The target is the CRISPR-associated endoribonuclease Cas2: MHVIIVYDVAEERVNKVNKFLRSYLHWIQNSVFRGDITQSQLQAIKDGIKGIIEEDYDSVTIYVLPSEKYLKVINIGIEKGTTDMIF

The starting antibody Fv, with each chain numbered sequentially, is: VH: QVQLVQSGAEVKKPGSSVKVSCKASGYIDETNPTNWVRQAPGQGLEYLGIIFAFADHANYNEKFKGRVTITADKSTSTAYMELSSLRSEDTAVYYCARDGDDPGGTLGAMGVWGQGTMVTVSS VL: DVVMTQSPLSLPVTLGQPASISCRSSQSVLNDRGQNLLYWFQQRPGQSPRRLIYQGSNRDSGVPDRFSGSGSGTDFTLKISRVEAEDVGVYYCMQDFQLPSTFGQGTKLEIK

A model of the two together, with the target as the first chain:
């Protein structure tokens, strides 16, 4: 499956979330990651994020697609991250 | 404060494996990952990989993928690095380094280091 | 991989004189929160590395104030205002902007 993860996490926890997600996914920009993962990896990511965040204050949203081919990316303006992947 | 104590020096033959341990003690923030770094004699520092013990997840430098396995035992607060198919070029001091920081902080990479483990690979 | 380039690689210094070490990254290490994910380490002879500076310019607790870090994005500098005998060792910069984390080659500081 292909996932897009978008988060709004407090300053004292955000770098831990970012580093954890970099170990699974590709950083895109502005608290956004995406990549191909298995169902077991998705569960591990959810559990790991829960271990870091304060659920009453932090927000993490995971968009799940069957595969990357269902994702159309349109870049307007300056490219960020990798040359191929910008929201 | 957290302290990291590594296992003792090892002498190994080519083709064998080595497993180095890194035990954390003191105040431990379980969300801080442990990194592994090595240094060949007279050379610079080389990154091997990282373990997020709380999520049982490791990520490896691609240069070592297939030969390095990094694991953790949460019950003992111990991380392990295993290097297989040893060669003479693998002779180095192996360090664990935990993310962390000054008192009360949560910022920054590799704030605490183990004492290092000398691994000598010779025939 | 982000390539980290240090200069000089060898730095002989007279006691009490300043020292300056440059570190350049192959791409920006500035994150979207305005933090430079750039670190400086000191390795004294026979010892483990010790972090001196985190996130470009912040001194770790217990690090003497004669050490300072500056720079942003791709160009960083470690300065020692007055070199002391205990400062002998190898200094490394490191980026933690993306995995794998990568180190500069090291700068060997010696007393002349």
């Amino acid at each position: 499956m292909h996932v897009i993860i978008v988060y709004d996490v407090a300053e004292e926890r955000v770098n831990k979330v970012n580093k954890f997600l970099r170990s699974y996914l590709h950083w895109i920009q502005n608290s956004v990651f995406r990549g191909d993962i298995t169902q077991s990896q998705l569960q591990a990511i959810k559990d790991g994020i829960k271990g870091i965040i304060e659920e009453d204050y932090d927000s993490v949203t995971i968009y799940v697609l069957p595969s990357e081919k269902y994702l159309k990316v349109i870049n307007i303006g300056i490219e960020k991250g990798t040359t191929d992947m910008i929201f | 404060q957290v302290q990291l104590v590594q296992s003792g020096a090892e002498v190994k033959k080519p083709g064998s494996s080595v497993k180095v341990s890194c035990k954390a003690s003191g105040y431990i923030d379980e969300t801080n990952p442990t990194n592994w770094v090595r240094q060949a004699p007279g050379q610079g520092l080389e990154y091997l990989g990282i373990i997020f013990a709380f999520a049982d997840h490791a990520n490896y430098n691609e240069k070592f993928k297939g030969r390095v396995t990094i694991t953790a035992d949460k019950s003992t607060s111990t991380a392990y690095m295993e290097l297989s198919s040893l060669r003479s070029e693998d002779t180095a001091v192996y360090y664990c380094a935990r993310d962390g920081d000054d008192p009360g902080g949560t910022l920054g990479a590799m704030g605490v280091w183990g004492q290092g483990t000398m691994v000598t690979v010779s025939s | 991989d982000v390539v980290m380039t240090q200069s000089p690689l060898s730095l002989p210094v007279t006691l009490g004189q300043p020292a300056s070490i440059s570190c350049r990254s192959s791409q920006s290490v500035l994150n979207d929160r305005g933090q430079n994910l750039l670190y400086w380490f000191q390795q004294r002879p026979g010892q483990s590395p010790r972090r001196l500076i985190y996130q470009g310019s912040n001194r770790d607790s217990g690090v003497p104030d004669r050490f300072s870090g500056s720079g942003s994005g791709t160009d960083f500098t470690l300065k020692i205002s007055r070199v002391e005998a205990e400062d002998v060792g190898v200094y490394y910069c490191m980026q933690d902007f993306q995995l794998p984390s990568t180190f500069g080659q090291g700068t060997k500081l010696e007393i002349k």

All structures and binding outcomes here are computed predictions, not measurements.

Light Q35 hydrogen-bonds to target N15, while light F97 rests on target W27 and bonds through its backbone to target R22. Is swapping Q to E at position 35 and F to Y at position 97 enhancing, neutral or detrimental?

Neutral, by prediction, so the starting design stays. Both hydrogen bonds survive, which may matter more than the lost packing on target W27.

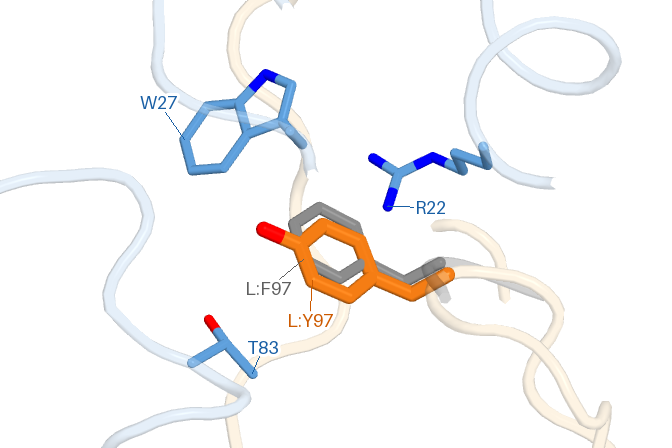
Light F to Y at position 97, with the old side chain gray, the new one orange, and target R22, W27 and T83 blue. Each close-up shows one of several predicted models, with close polar atoms joined by dashes; the discussion ignores those that don't recur across predictions.

Heavy F54, in CDR-H2, lies against target F20, G48 and I52. True or false: F to H at position 54 changes binding very little?

False; predicted binding improves, making this the best design so far. Histidine keeps those contacts and hydrogen-bonds to the backbone of target G48, while heavy N32 gains a bond to target K16. A ring with polar nitrogens probably suits this greasy patch with accessible backbone.

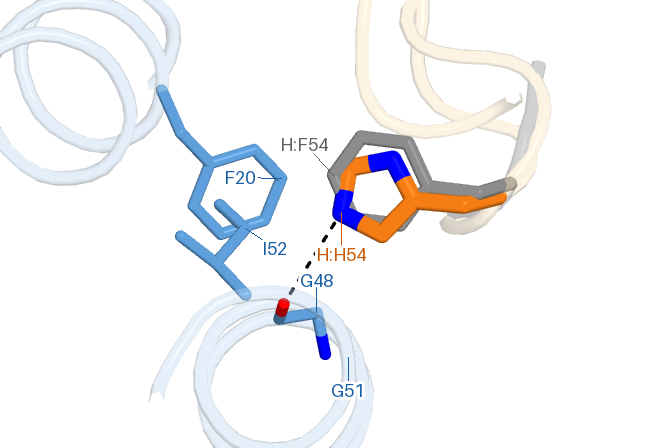
Heavy F to H at position 54, with target F20, G48, G51 and I52.

Light F97, in CDR-L3, now holds only its backbone bond to target R22. Could F to G at position 97 give a tighter hold?

No, the modelled hold stays similar, and the swap is dropped. Glycine makes the same bond, which needs no side chain.

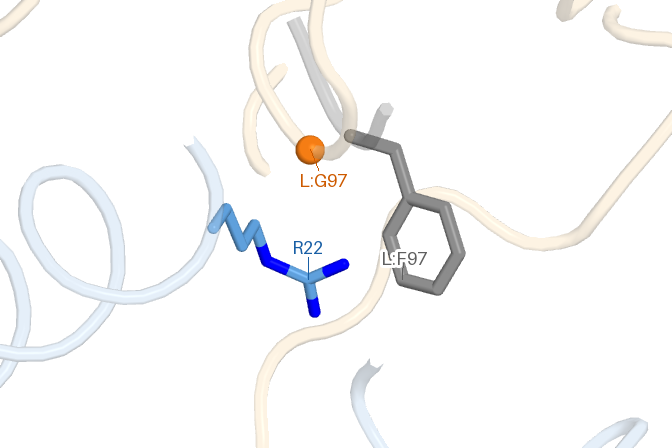
Light F to G at position 97, with target R22.

In CDR-L1, light Q35 bonds to target N15, and light L37 has no lasting contact. True or false: Q to E at position 35 with L to F at position 37 costs some binding?

False; the design gains predicted binding, and both swaps are kept. Light E35 retains the bond despite the nearby negative charge of target E11, light F37 settles against target N15, and light F97 regains target W27. The larger ring at position 37 may fill a gap, though this step does not isolate it.

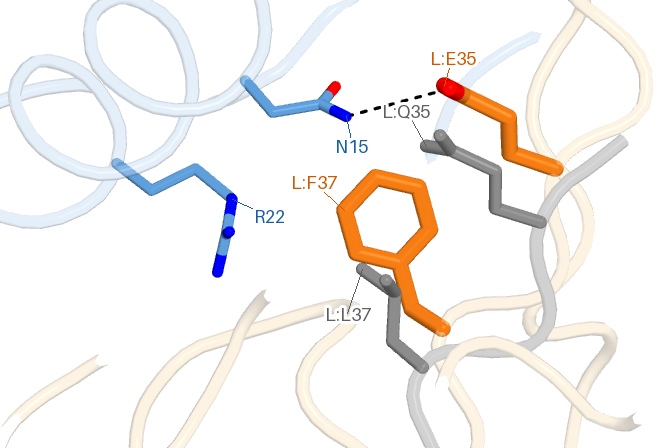
Light Q to E at position 35 and L to F at position 37, with target N15 and R22.

Heavy D99 forms a salt bridge with target K19, and light Q98 grazes target R22. Does heavy D to Y at position 99, with light Q to V at position 98, favour binding or disfavour it?

It strongly disfavours predicted binding, and neither swap is kept. The antibody can no longer be placed reliably. Removing the lysine's acidic partner is a plausible cause, but the valine may contribute.

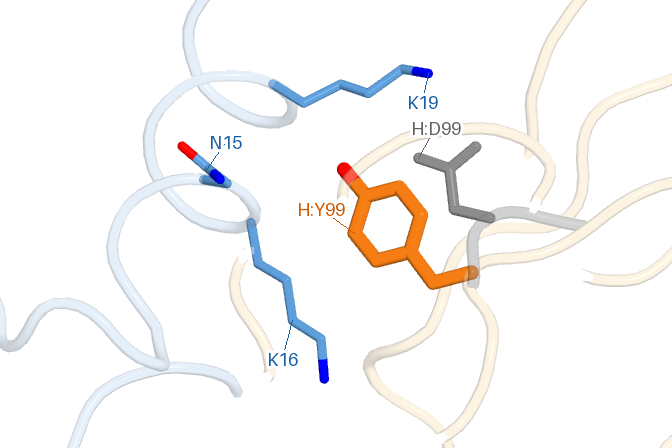
Heavy D to Y at position 99, with target N15, K16 and K19.

Heavy I50 and D101 just reach target K19 and K16, respectively. Is I to L at position 50 with D to E at position 101 enhancing, neutral or detrimental?

Neutral in the prediction, so the best design so far stands. The leucine still brushes target K19, and the glutamate finds no regular partner. Both swaps preserve the chemistry of marginal contacts, which may explain the result.

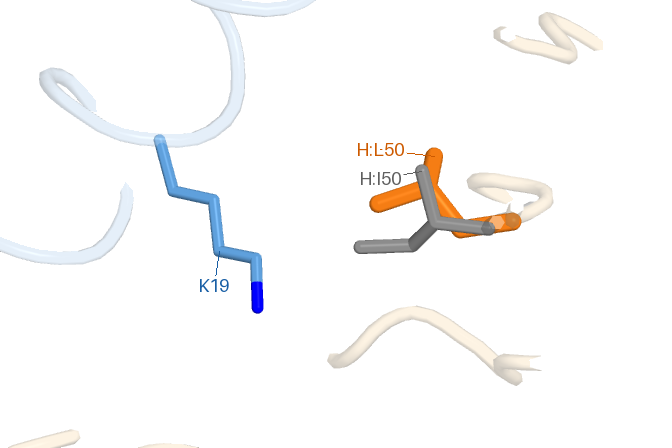
Heavy I to L at position 50, with target K19.

Heavy N32 hydrogen-bonds to target K16, and light L99 leans on target S23. True or false: heavy N to P at position 32 with light L to I at position 99 changes binding very little?

False; computed binding deteriorates sharply, and both are discarded. No dependable arrangement emerges. Proline lacks asparagine's bonding amide and may distort CDR-H1, although isoleucine's different branching could also hurt.

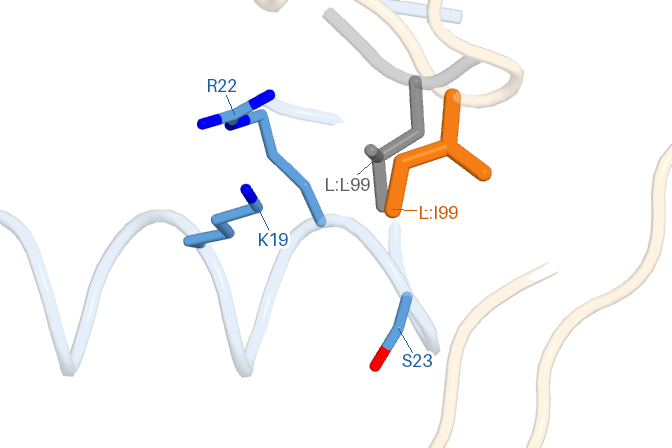
Light L to I at position 99, with target K19, R22 and S23.

Heavy G100, in CDR-H3, has no stable contact, while light F97 touches target R22 and W27. Could heavy G to D at position 100 with light F to G at position 97 tighten the hold?

Yes, a tighter hold is predicted, and both swaps carry forward. Light G97 keeps the backbone bond to target R22 but loses W27, and heavy D100 finds no partner, so these contacts do not explain the gain. Extra negative charge may suit this lysine-bearing face, but the aspartate is never tested alone.

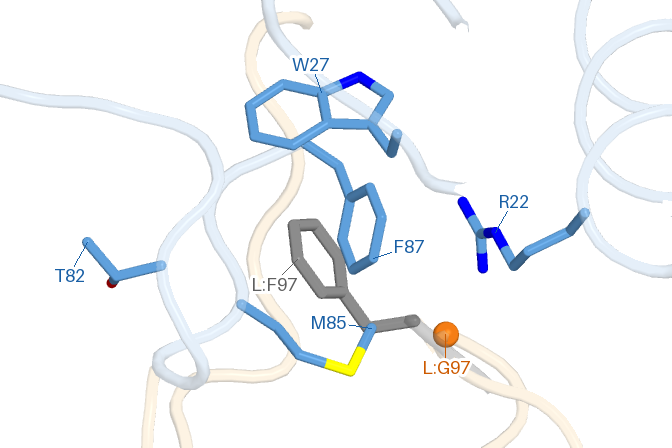
Light F to G at position 97, with target R22, W27, T82, M85 and F87.

Heavy F52 sits against target K19, F20 and S23, and light D96 pairs with that same lysine. True or false: heavy F to M at position 52 with light D to T at position 96 costs binding?

True; much predicted binding is lost, and the pair is rejected. The new contacts are too uncertain to read. Target K19 loses both an aromatic neighbour and an acid, and either loss could be responsible.

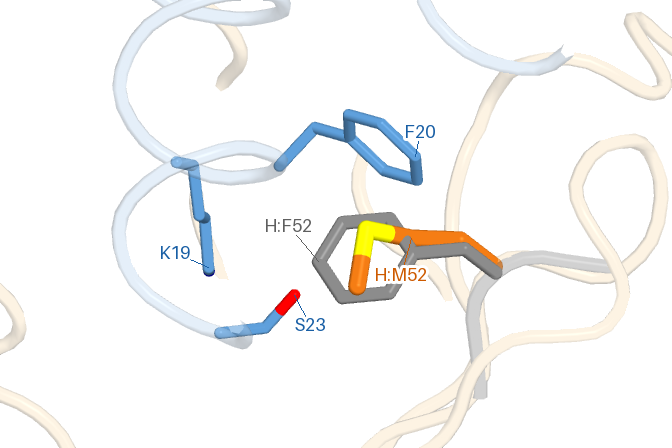
Heavy F to M at position 52, overlaid on the earlier design's pose, with target K19, F20 and S23.

Heavy D29, in CDR-H1, makes a salt bridge with target K16. Does D to E at position 29 favour binding or disfavour it?

Neither, the prediction suggests, so aspartate stays. The longer glutamate only skims target K16, and heavy T31 loses its bond there too. This particular bridge seems dispensable.

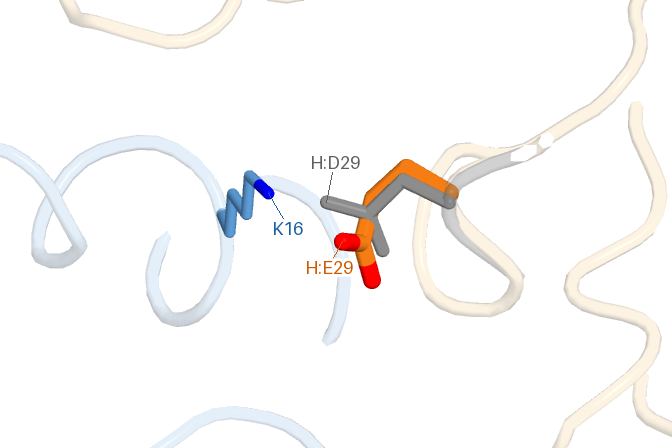
Heavy D to E at position 29, with target K16.

Heavy H57 hydrogen-bonds to target S23 and Y24, while heavy L107 lies across target N15, K16 and K19. Is H to Y at position 57 with L to D at position 107 enhancing, neutral or detrimental?

Highly detrimental, as modelled, and neither is kept. Tyrosine touches target S23 and Y24 but retains only the bond to the S23 backbone. Aspartate trades leucine's packing for a salt bridge with target K19, which apparently cannot repay the combined losses.

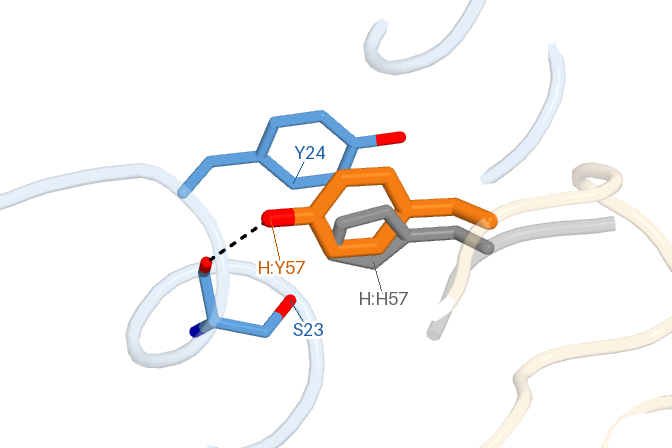
Heavy H to Y at position 57, with target S23 and Y24.

Light S28, in CDR-L1, has no consistent contact. True or false: against the best design so far, S to N at position 28 changes binding very little?

True, by prediction, and serine stays. Asparagine reaches target D84 and I86, probably too faintly to matter.

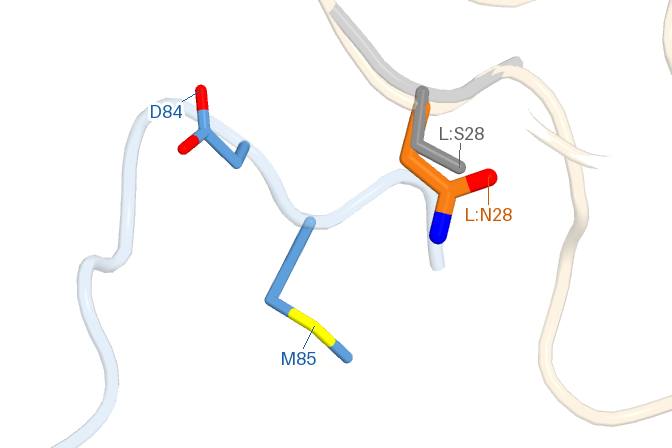
Light S to N at position 28, with target D84 and M85.

Heavy N32 bonds to target K16, while light L30 has no regular target partner. Could heavy N to L at position 32 with light L to F at position 30 give a tighter hold?

No, the expected hold is looser, and both are dropped. Heavy L32 merely rests on target K16, heavy T31 loses its bond there, and light F30 stays unengaged. Together with the proline step, this hints that heavy position 32 needs a polar group, though neither step isolates it.

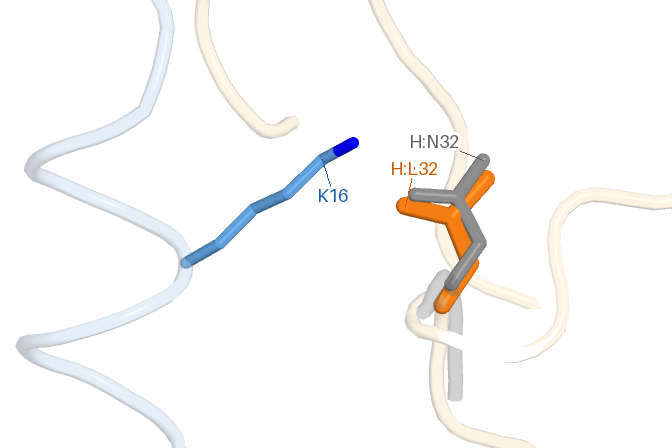
Heavy N to L at position 32, with target K16.

Light Q55, in CDR-L2, brushes target N15. True or false: Q to R at position 55 costs some binding?

False; predicted binding is retained, though the swap is not adopted. Arginine makes no lasting contact, and there was probably little to lose here.

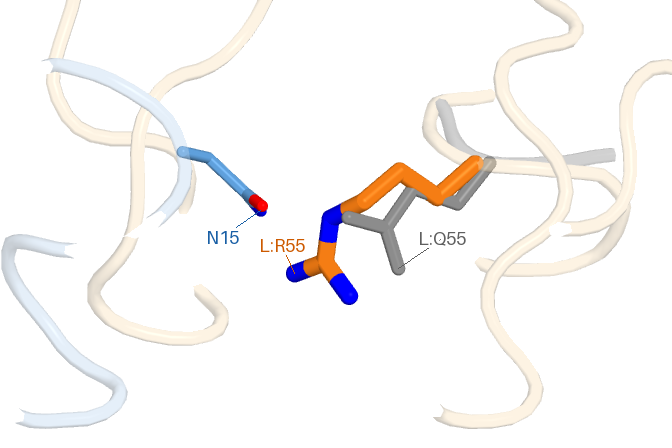
Light Q to R at position 55, with target N15.

Heavy E30, in CDR-H1, holds no steady partner on the target. Does E to K at position 30 favour binding or disfavour it?

Neither, it seems from the prediction, so glutamate remains. Lysine is equally unengaged, perhaps too far from the target for the reversed charge to count.

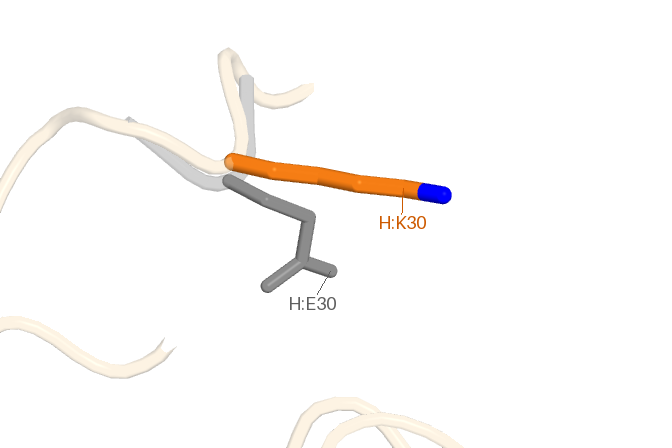
Heavy E to K at position 30, with no target residue near enough to draw.

Heavy I50 grazes target K19, and heavy F52 covers target K19, F20 and S23. Is I to Y at position 50 with F to Y at position 52 enhancing, neutral or detrimental?

Severely detrimental to computed affinity, and both are discarded. No trustworthy placement is found. Added bulk and hydroxyl groups may crowd the space around target K19, but the swaps cannot be judged separately.

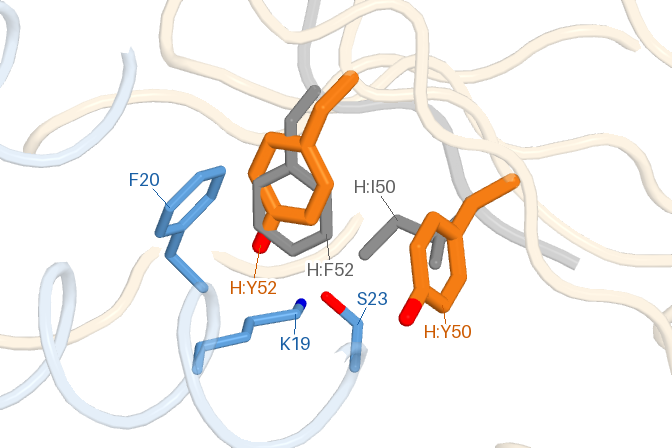
Heavy I to Y at position 50 and F to Y at position 52, with target K19, F20 and S23.

Light E35 bonds to target N15, and the backbone of light G97 to target R22. True or false: E to Q at position 35 with G to Y at position 97 changes binding very little?

True, as predicted, and the best design so far stands. Both bonds persist. Tyrosine adds packing on target W27 while light R33 loses its salt bridge and packing with target E11, changes that may offset each other.

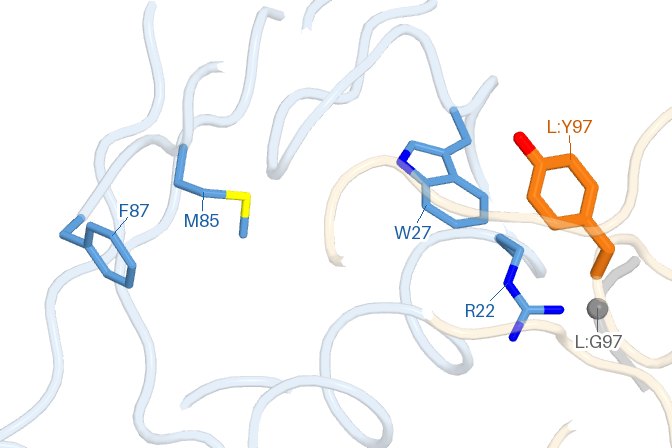
Light G to Y at position 97, with target R22, W27, M85 and F87.

Which design comes out best overall?

It is this one: VH: QVQLVQSGAEVKKPGSSVKVSCKASGYIDETNPTNWVRQAPGQGLEYLGIIFAHADHANYNEKFKGRVTITADKSTSTAYMELSSLRSEDTAVYYCARDDDDPGGTLGAMGVWGQGTMVTVSS VL: DVVMTQSPLSLPVTLGQPASISCRSSQSVLNDRGENFLYWFQQRPGQSPRRLIYQGSNRDSGVPDRFSGSGSGTDFTLKISRVEAEDVGVYYCMQDGQLPSTFGQGTKLEIK

It carries heavy H54 and D100 with light E35, F37 and G97. Its predicted binding is far better than the starting design's, with moderate confidence in the modelled interface.

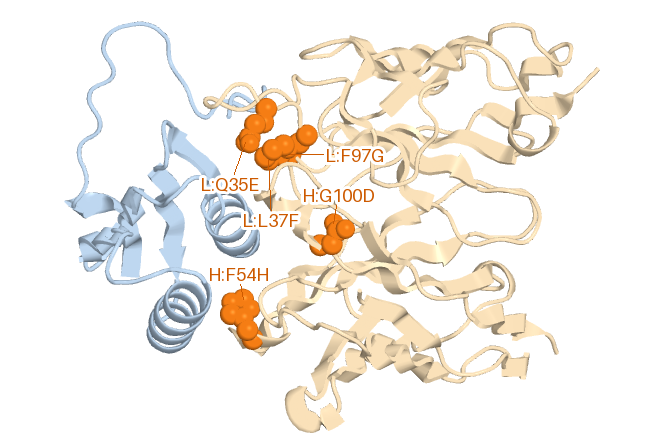
The whole final complex, with the target pale blue, the binder pale orange, and side chains that differ from the start as orange spheres.

What does this target want from a binder?

The predictions favour a mix of acids and close packing along the target helix spanning N15 to Y24. Target K19 is best met by acidic heavy D99 and light D96, flanked by aromatic heavy F52 and hydrophobic heavy L107. Target K16 appears to prefer polar partners such as heavy N32, and target N15 suits a hydrogen-bonding side chain at light 35 beside a ring at light 37. Histidines at heavy 54 and 57 combine packing with hydrogen bonds, and position 54 provides the only gain traced to a single swap. Light 97 bonds through its backbone and tolerates glycine or an aromatic ring.

The predictions argue against removing the acids around target K19, replacing heavy N32 with a nonpolar residue, disturbing the fit around heavy F52, or trading packing and hydrogen bonds for another salt bridge. Each of those warnings rests on paired swaps, so the share of any one residue remains uncertain.